Editing a Minibinder Against a Bacterial KTSC Domain

Our target was a bacterial KTSC domain-containing protein, or possibly just one domain of it. The site lay across its beta strands and the neighboring loops, where nonpolar side chains sat among polar and charged ones.

Here is the target sequence: MHKYSTDGHLAGVSAYKIDGHSITVLFNEGWVYLYDEEKPGLHHVRKMQELAKQGSGLSTYISRYVRENYHRKWRQKSGQTTQYRPL

And here is the starting design, a helical minibinder of 90 residues: MSYSEVFEFFADVAIEAPARNLRNIERFGRSILESVMSLSPRRRRRVISDLKNLIRKYRRKLRRTKSPRKRRRIRRVIRTFKSYIRRLKQ

Computed backbone of the complex, before any changes:
């Protein structure tokens, strides 16, 4: 049994958006993944949309059956940036 | 995903998500801005243009939205995008 989640993006879901044949997921760590009919495929997407609407099981389903099979992603680039203050 | 697509996703979830998730969504919005701050001036100008287009989109959405709660959230998104534009022009 693994001691840690090796991909980090499956710790939990902060938000999602459902569009036709896709679902976009914001994970608690700030990563965004787009899942669609190309990756991981419509069968998985429909199940993910159903679980998201039910409010439970989406994160577990992704970690178990979808893993890294997303179509597109966005991650914050780590690195030093100029500090700024909220306006 | 393009910056336009990522900012649009941020706006949509900021409008629709339960209140308990807003802190993480707001942190996400700031992380997008920080990523844009590291771009070349030419690429930053492109993102500013995208943000202006998004502001127009969400102003239209505001006009057709009745729910007071959603109207407050849409107004907050517009203010956030205006703030981001100001930061990117510095």
């Amino acid at each position: 049994m693994h001691k840690y989640s090796t991909d980090g993006h499956l710790a939990g879901v902060s938000a999602y958006k459902i569009d036709g044949h896709s679902i976009t997921v914001l994970f608690n760590e700030g990563w965004v993944y787009l899942y669609d009919e190309e990756k991981p495929g419509l069968h998985h997407v429909r199940k993910m949309q159903e679980l998201a609407k039910q409010g439970s099981g989406l994160s577990t389903y992704i970690s178990r059956y979808v893993r890294e099979n997303y179509h597109r992603k966005w991650r914050q680039k780590s690195g030093q940036t100029t500090q700024y203050r909220p306006l | 995903m393009s910056y336009s697509e990522v900012f649009e996703f941020f706006a949509d979830v900021a409008i629709e998500a339960p209140a308990r998730n807003l802190r993480n969504i707001e942190r996400f919005g700031r992380s997008i801005l920080e990523s844009v701050m590291s771009l070349s001036p030419r690429r930053r100008r492109r993102v500013i243009s995208d943000l202006k287009n998004l502001i127009r989109k969400y102003r239209r959405k505001l006009r057709r939205t009745k729910s007071p709660r959603k109207r407050r959230r849409i107004r907050r998104v517009i203010r956030t995008f205006k703030s981001y534009i100001r930061r990117l022009k510095q």

Nothing here was measured in an experiment; both the structures and the binding effects were computational predictions. A script chose the edits, and each step was compared with the baseline, the best design up to that point. At the outset, the binder's first two helices faced the target's strands, covering target residues such as A15, K17, L26, V32 and W74.

1. We begin with V6I/E34I, which was computed to be unfavorable. In the binder's first helix, V6 had rested against target W74, and isoleucine reached target V32 as well. In the second helix, E34 had no lasting partner, and its replacement only grazed target Q76. Binder D12 also picked up target Y4. These added contacts did not explain the decline, and the starting design remained the baseline.

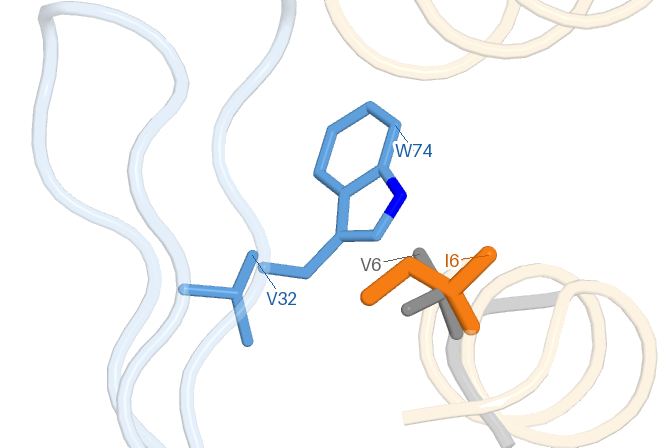
Binder edit V6I beside target V32 and W74, with the old side chain in gray, the new one in orange and target residues in blue. Each close-up shows one of several predicted models, with close polar atoms joined by dashes; the text counts only contacts that most of the models share.

2. Next came F28L/R86Q, predicted to be severely damaging. Binder F28, in the second helix, had lain against target L26, V32 and W74, while R86, in the fourth, made no regular contact. The variant could not be placed on the target with confidence and was dropped. Losing an aromatic ring from that hydrophobic patch seemed the likelier cause, though the two edits were not separated.

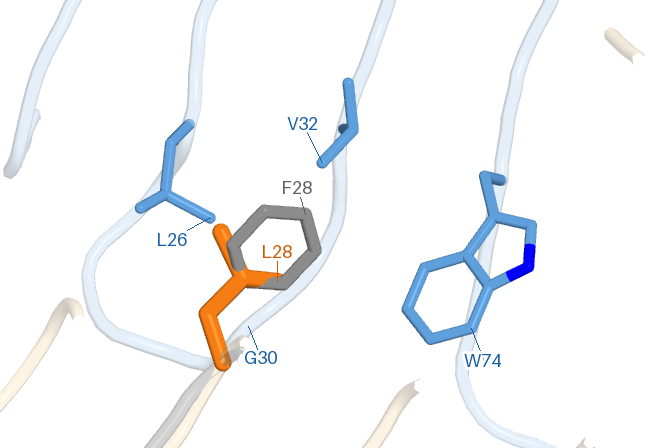
F28L laid onto the earlier design's pose, with target L26, G30, V32 and W74.

3. The single edit F9L was predicted to diminish binding greatly. From the first helix, the phenylalanine had spanned target K17, T24, L26 and V32; with leucine, no reliable bound arrangement emerged. Leucine is also hydrophobic, so the inference is that this surface needed the reach and flat face of the ring. The baseline kept F9.

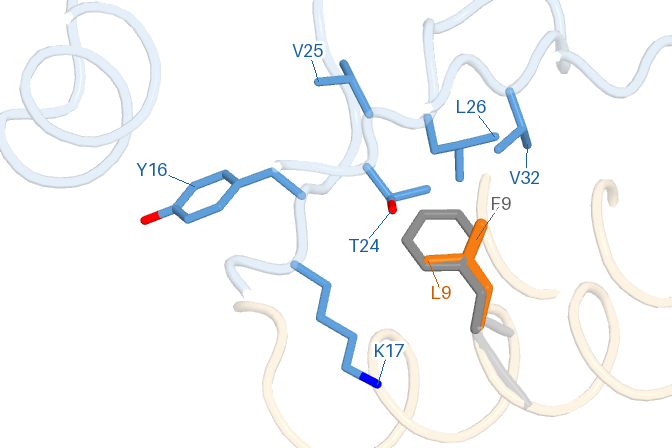
F9L superimposed on the earlier pose, among target Y16, K17, T24, V25, L26 and V32.

4. S31A, in the second helix, was predicted to be beneficial. Serine and alanine both sat against target Q76, so there was no new partner to account for the gain. Alanine generally favors a helix more than serine does, and it has no hydroxyl to strip of water on binding, so either property may have helped. This design became the baseline.

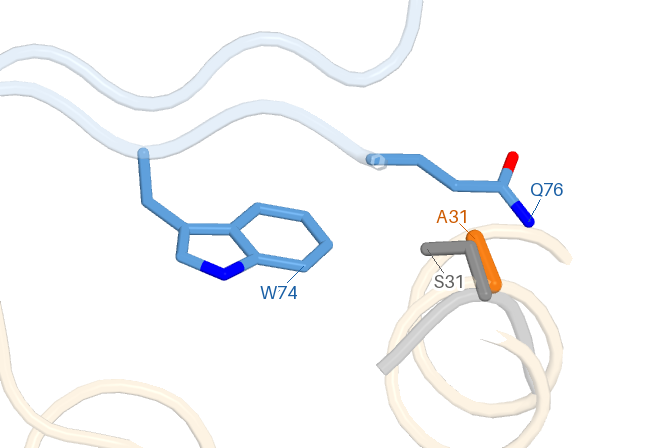
S31A next to target W74 and Q76.

5. Back in the first helix, V6L was computed to be favorable. Leucine leaned on target W74 just as valine had, while binder M1 gave up its contact with target K73. Leucine's longer reach and greater helix preference may have seated it better against the tryptophan. Isoleucine had been tried only alongside another edit, so we cannot compare the two cleanly. The baseline now carried V6L/S31A.

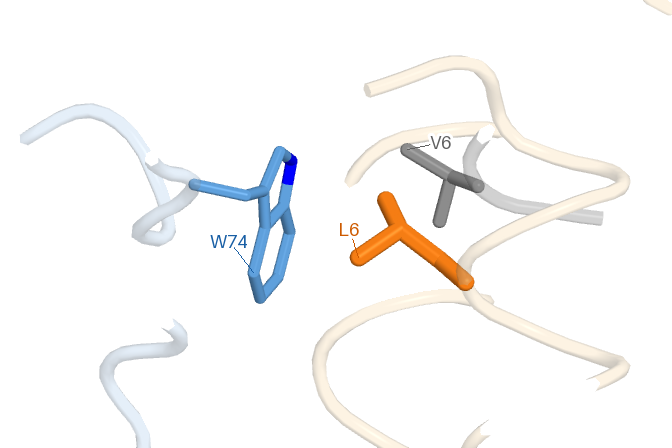
V6L alongside target W74.

6. V13I proved inferior by the score. This first-helix valine had nestled against target A15, and isoleucine kept that contact while extending to target L26. Touching more of the target need not mean fitting it better, and the extra carbon may have crowded an already snug spot. V13 stayed.

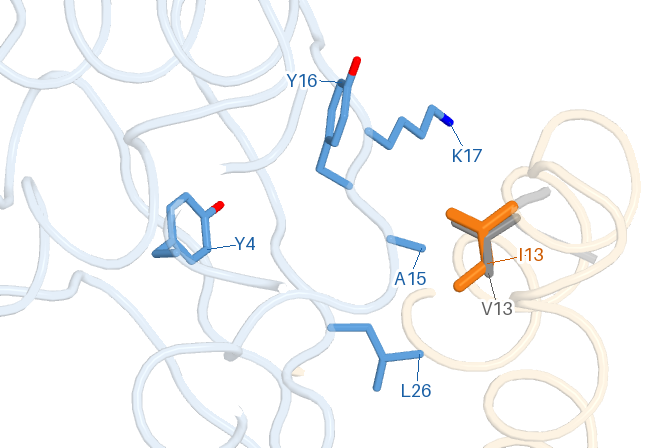
V13I with target Y4, A15, Y16, K17 and L26.

7. Then came E34Q, which was predicted to diminish binding. Notice that the surroundings of binder E34 had changed since the start: in this baseline it formed a hydrogen bond with target Q76 and lay against target T82. Glutamine kept only a faint touch on Q76. The two side chains are similar in size, which suggests that the carboxylate was the better hydrogen-bond acceptor here. The edit was set aside.

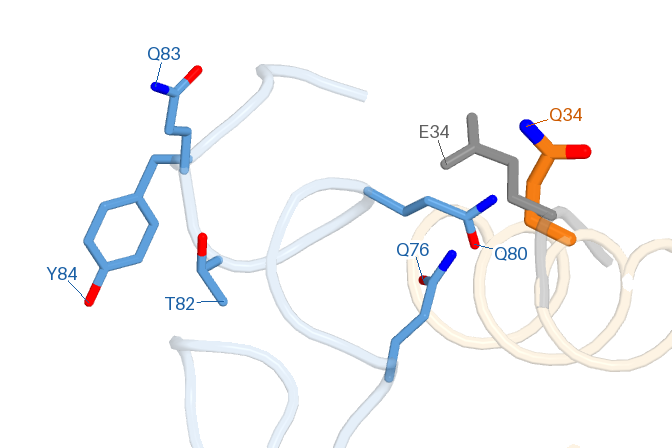
E34Q near target Q76, Q80, T82, Q83 and Y84.

8. The pair F28D/E34Y was predicted to be strongly deleterious. In the baseline, binder F28 covered target L26, V32 and W74, and binder E34 engaged target Q76 and T82; the variant had no dependable placement at all. A short, charged aspartate would plausibly be costly on that nonpolar patch, but removing the glutamate could also have contributed. Neither edit was kept.

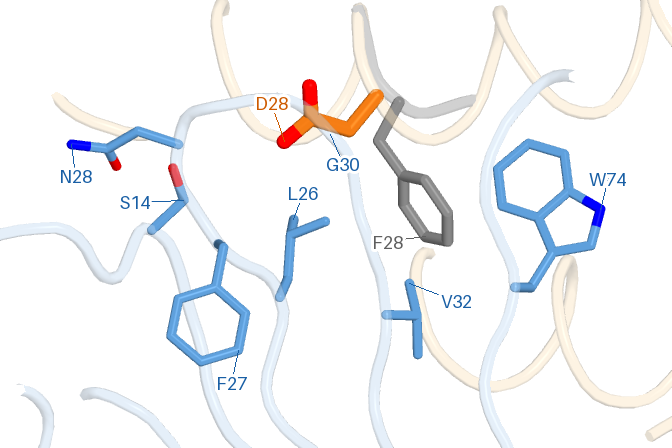
F28D overlaid on the earlier pose, with target S14, L26, F27, N28, G30, V32 and W74.

9. R20Y, early in the second helix, was computed to be unfavorable. Neither the arginine nor the tyrosine held a consistent contact with the target, so the contacts offered no explanation. The baseline stood, and the lesson was that a residue without a partner was not necessarily free to change.

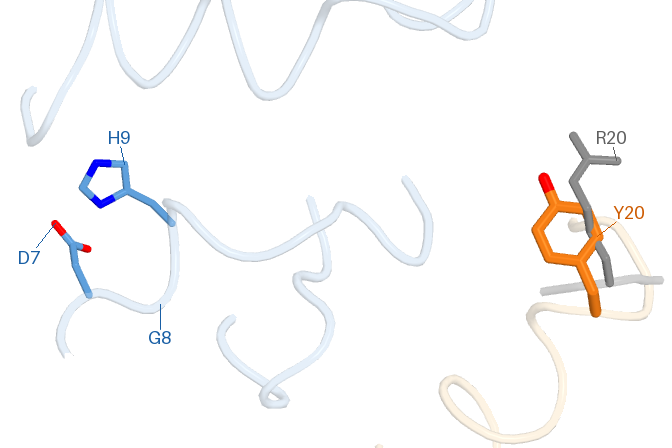
R20Y with target D7, G8 and H9.

10. With E34K/R87P, the design was far inferior by the score. Lysine reversed the charge at binder position 34 and lost both the hydrogen bond to target Q76 and the contact with target T82, and the binder shifted on the target. Binder position 87 had no steady partner before or after, although proline could have disturbed the fourth helix. Either edit might have done harm, and both were discarded.

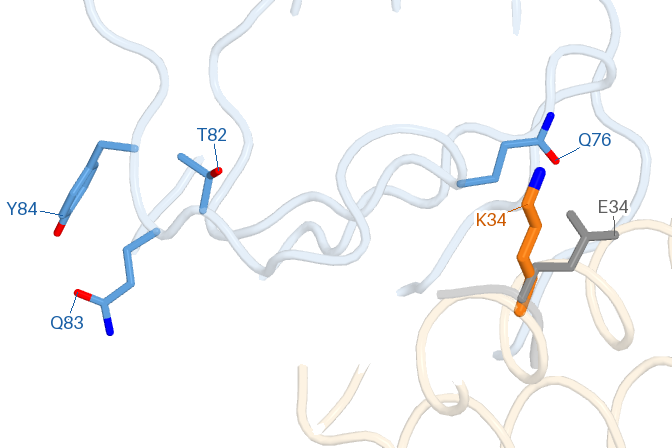
E34K beside target Q76, T82, Q83 and Y84.

11. I25R was predicted to be highly damaging. The isoleucine, in the second helix, had pressed against target A15, and with arginine the position of the binder became uncertain. An alanine's methyl group offers nothing to compensate for burying a charge, so a long, charged side chain was probably a poor match. The baseline retained I25.

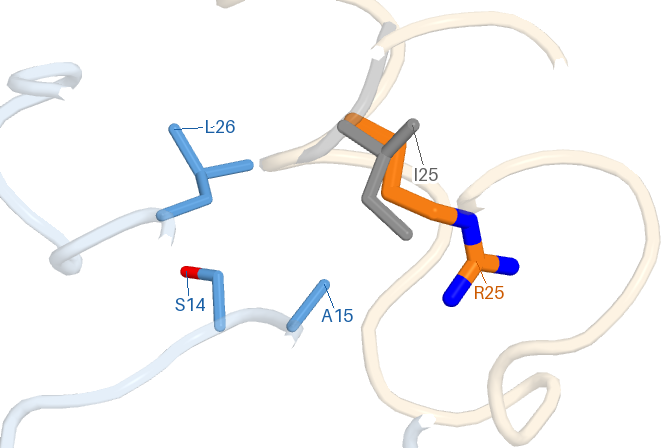
I25R placed on the earlier pose, near target S14, A15 and L26.

12. P18A/R30D was computed to be very unfavorable. Binder P18 sat in the loop between the first two helices and R30 in the second helix, and neither position engaged the target steadily in either design. The contacts therefore left this large drop unexplained. A change in loop shape, helix stability or charge balance was possible, but we cannot tell which. The pair went no further.

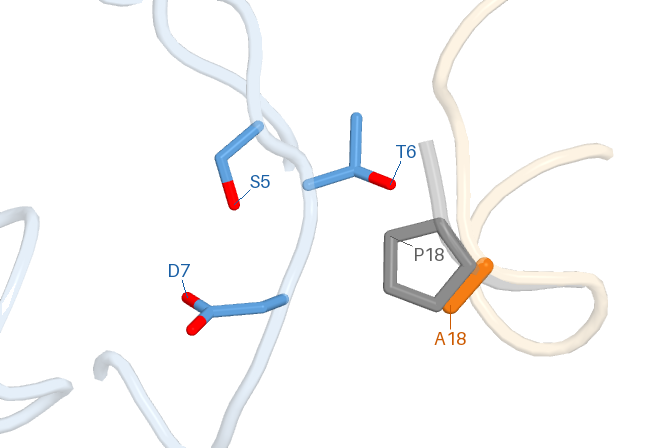
P18A with target S5, T6 and D7.

13. P18S/S38E was predicted to be advantageous. Where proline had lacked a stable partner, serine now lay against D7 in a loop of the target. Binder position 38, in the second helix, made no sustained contact as either serine or glutamate. The new loop contact may have helped, as might an added negative charge on a very basic binder, but neither edit was tested alone. Both joined V6L/S31A in the baseline.

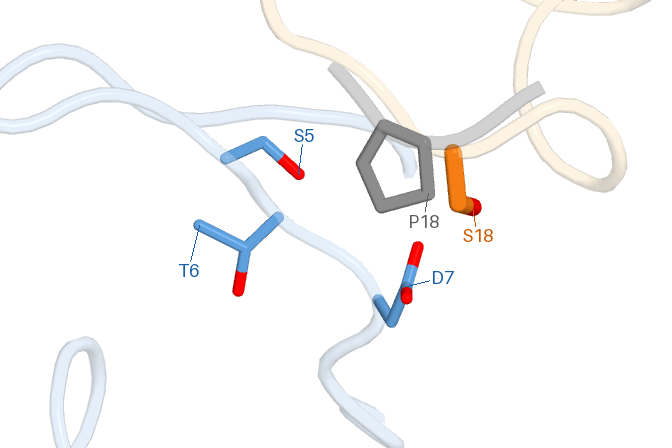
P18S with target S5, T6 and D7.

14. One residue away, A17I was predicted to diminish binding sharply. This alanine in the binder's loop had only brushed target S5, yet isoleucine left no trustworthy model of the complex. A bulky, branched side chain may have lacked room there, or it may have distorted the turn between the two contacting helices. A17 was retained.

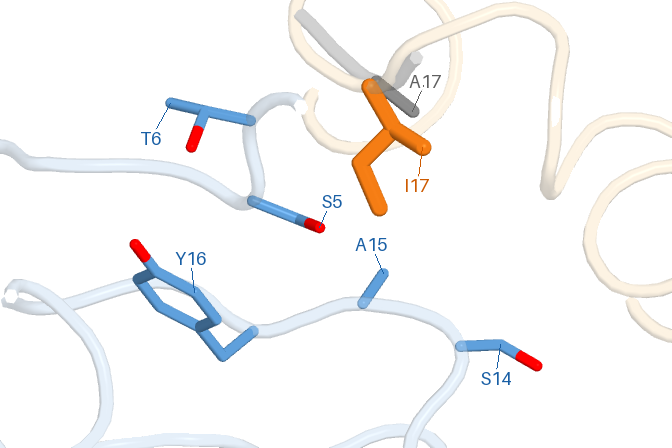
A17I laid onto the earlier pose, among target S5, T6, S14, A15 and Y16.

15. F28H was predicted to be severely deleterious. Phenylalanine had bridged target L26, V32 and W74, whereas the histidine variant could not be positioned reliably and was rejected. This time binder position 28 had changed alone, so we can assign the effect to it. Histidine is aromatic but smaller and more polar, suggesting that the patch called for a large, nonpolar ring.

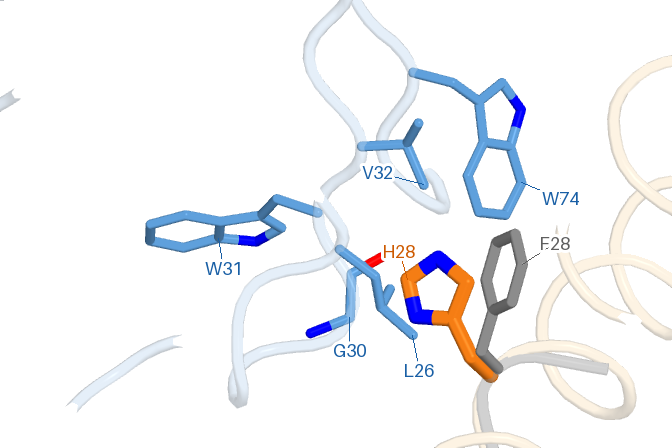
F28H superimposed on the earlier pose, with target L26, G30, W31, V32 and W74.

16. V13A came out far inferior by the score. Alanine scarcely reached target A15, where valine had sat firmly. Binder F9 gained a contact with target Y16, but binder M1 lost target R72, and binder D12 lost both its packing and its salt bridge with target K17. Taken with V13I, this suggested a narrow size preference, with alanine too small and isoleucine too large. The baseline was unchanged.

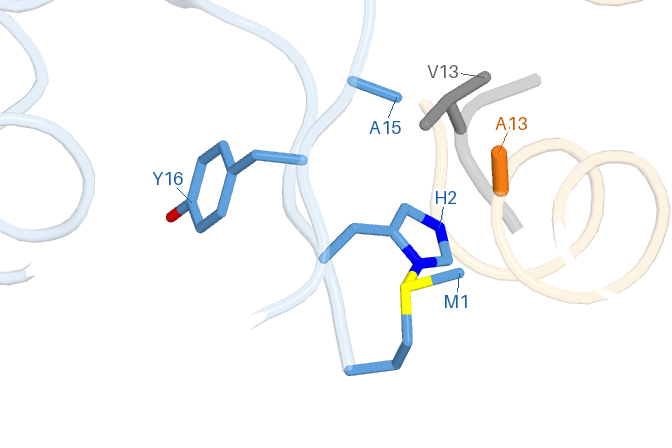
V13A with target M1, H2, A15 and Y16.

17. F9L, now made on the updated baseline, was again computed to be strongly unfavorable. Binder F9 had still been covering target K17, T24, L26 and V32, and leucine once more yielded no convincing bound structure. The edits adopted in the meantime had apparently not reduced the dependence on that ring, and F9 stayed.

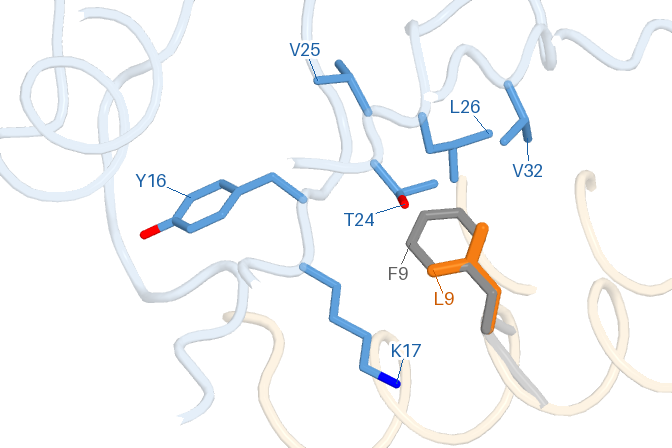
F9L overlaid on the earlier pose, with target Y16, K17, T24, V25, L26 and V32.

The best design overall was the one from step 13, carrying V6L/P18S/S31A/S38E. It was far superior to the start by the score, and its interface was predicted with confidence.

Here is its sequence: MSYSELFEFFADVAIEASARNLRNIERFGRAILESVMELSPRRRRRVISDLKNLIRKYRRKLRRTKSPRKRRRIRRVIRTFKSYIRRLKQ

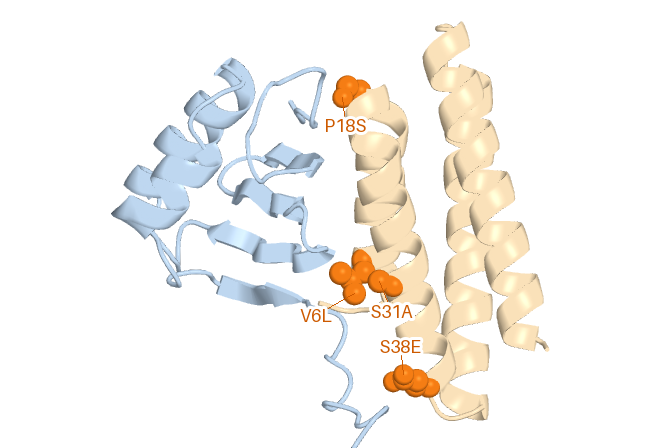
The whole final complex, with the target in pale blue, the binder in pale orange and the side chains that differ from the start as orange spheres.

So what did this target want from a binder? The predictions favored a hydrophobic face laid across the target's strands and built around two phenylalanines. Binder F9 and F28 shared target L26 and V32, with F9 extending to target K17 and T24, and F28 to target W74. Around them, the preferred binder had aliphatic side chains of well-matched size: leucine at 6 and the unedited I32 against target W74, valine at 13 and isoleucine at 25 against target A15, and alanine at 31 against target Q76.

At the rim, the predictions favored glutamate at binder position 34, hydrogen bonded to target Q76. The best design also held a salt bridge from binder D12 to target K17, and hydrogen bonds from binder N21 and N24 to target S14, although those binder residues were never varied. In the binder's loop, a small alanine was preferred at 17, and serine at 18 was favored in combination with glutamate at 38.

The predictions argued against shrinking either phenylalanine, putting polar or charged side chains at binder positions 25 and 28, resizing V13, adding bulk at 17, and neutralizing or reversing the charge at 34. They also gave reason for care at positions with no steady contact, such as binder R20. On this surface, they favored side chains that fitted their place over those that simply touched more of the target.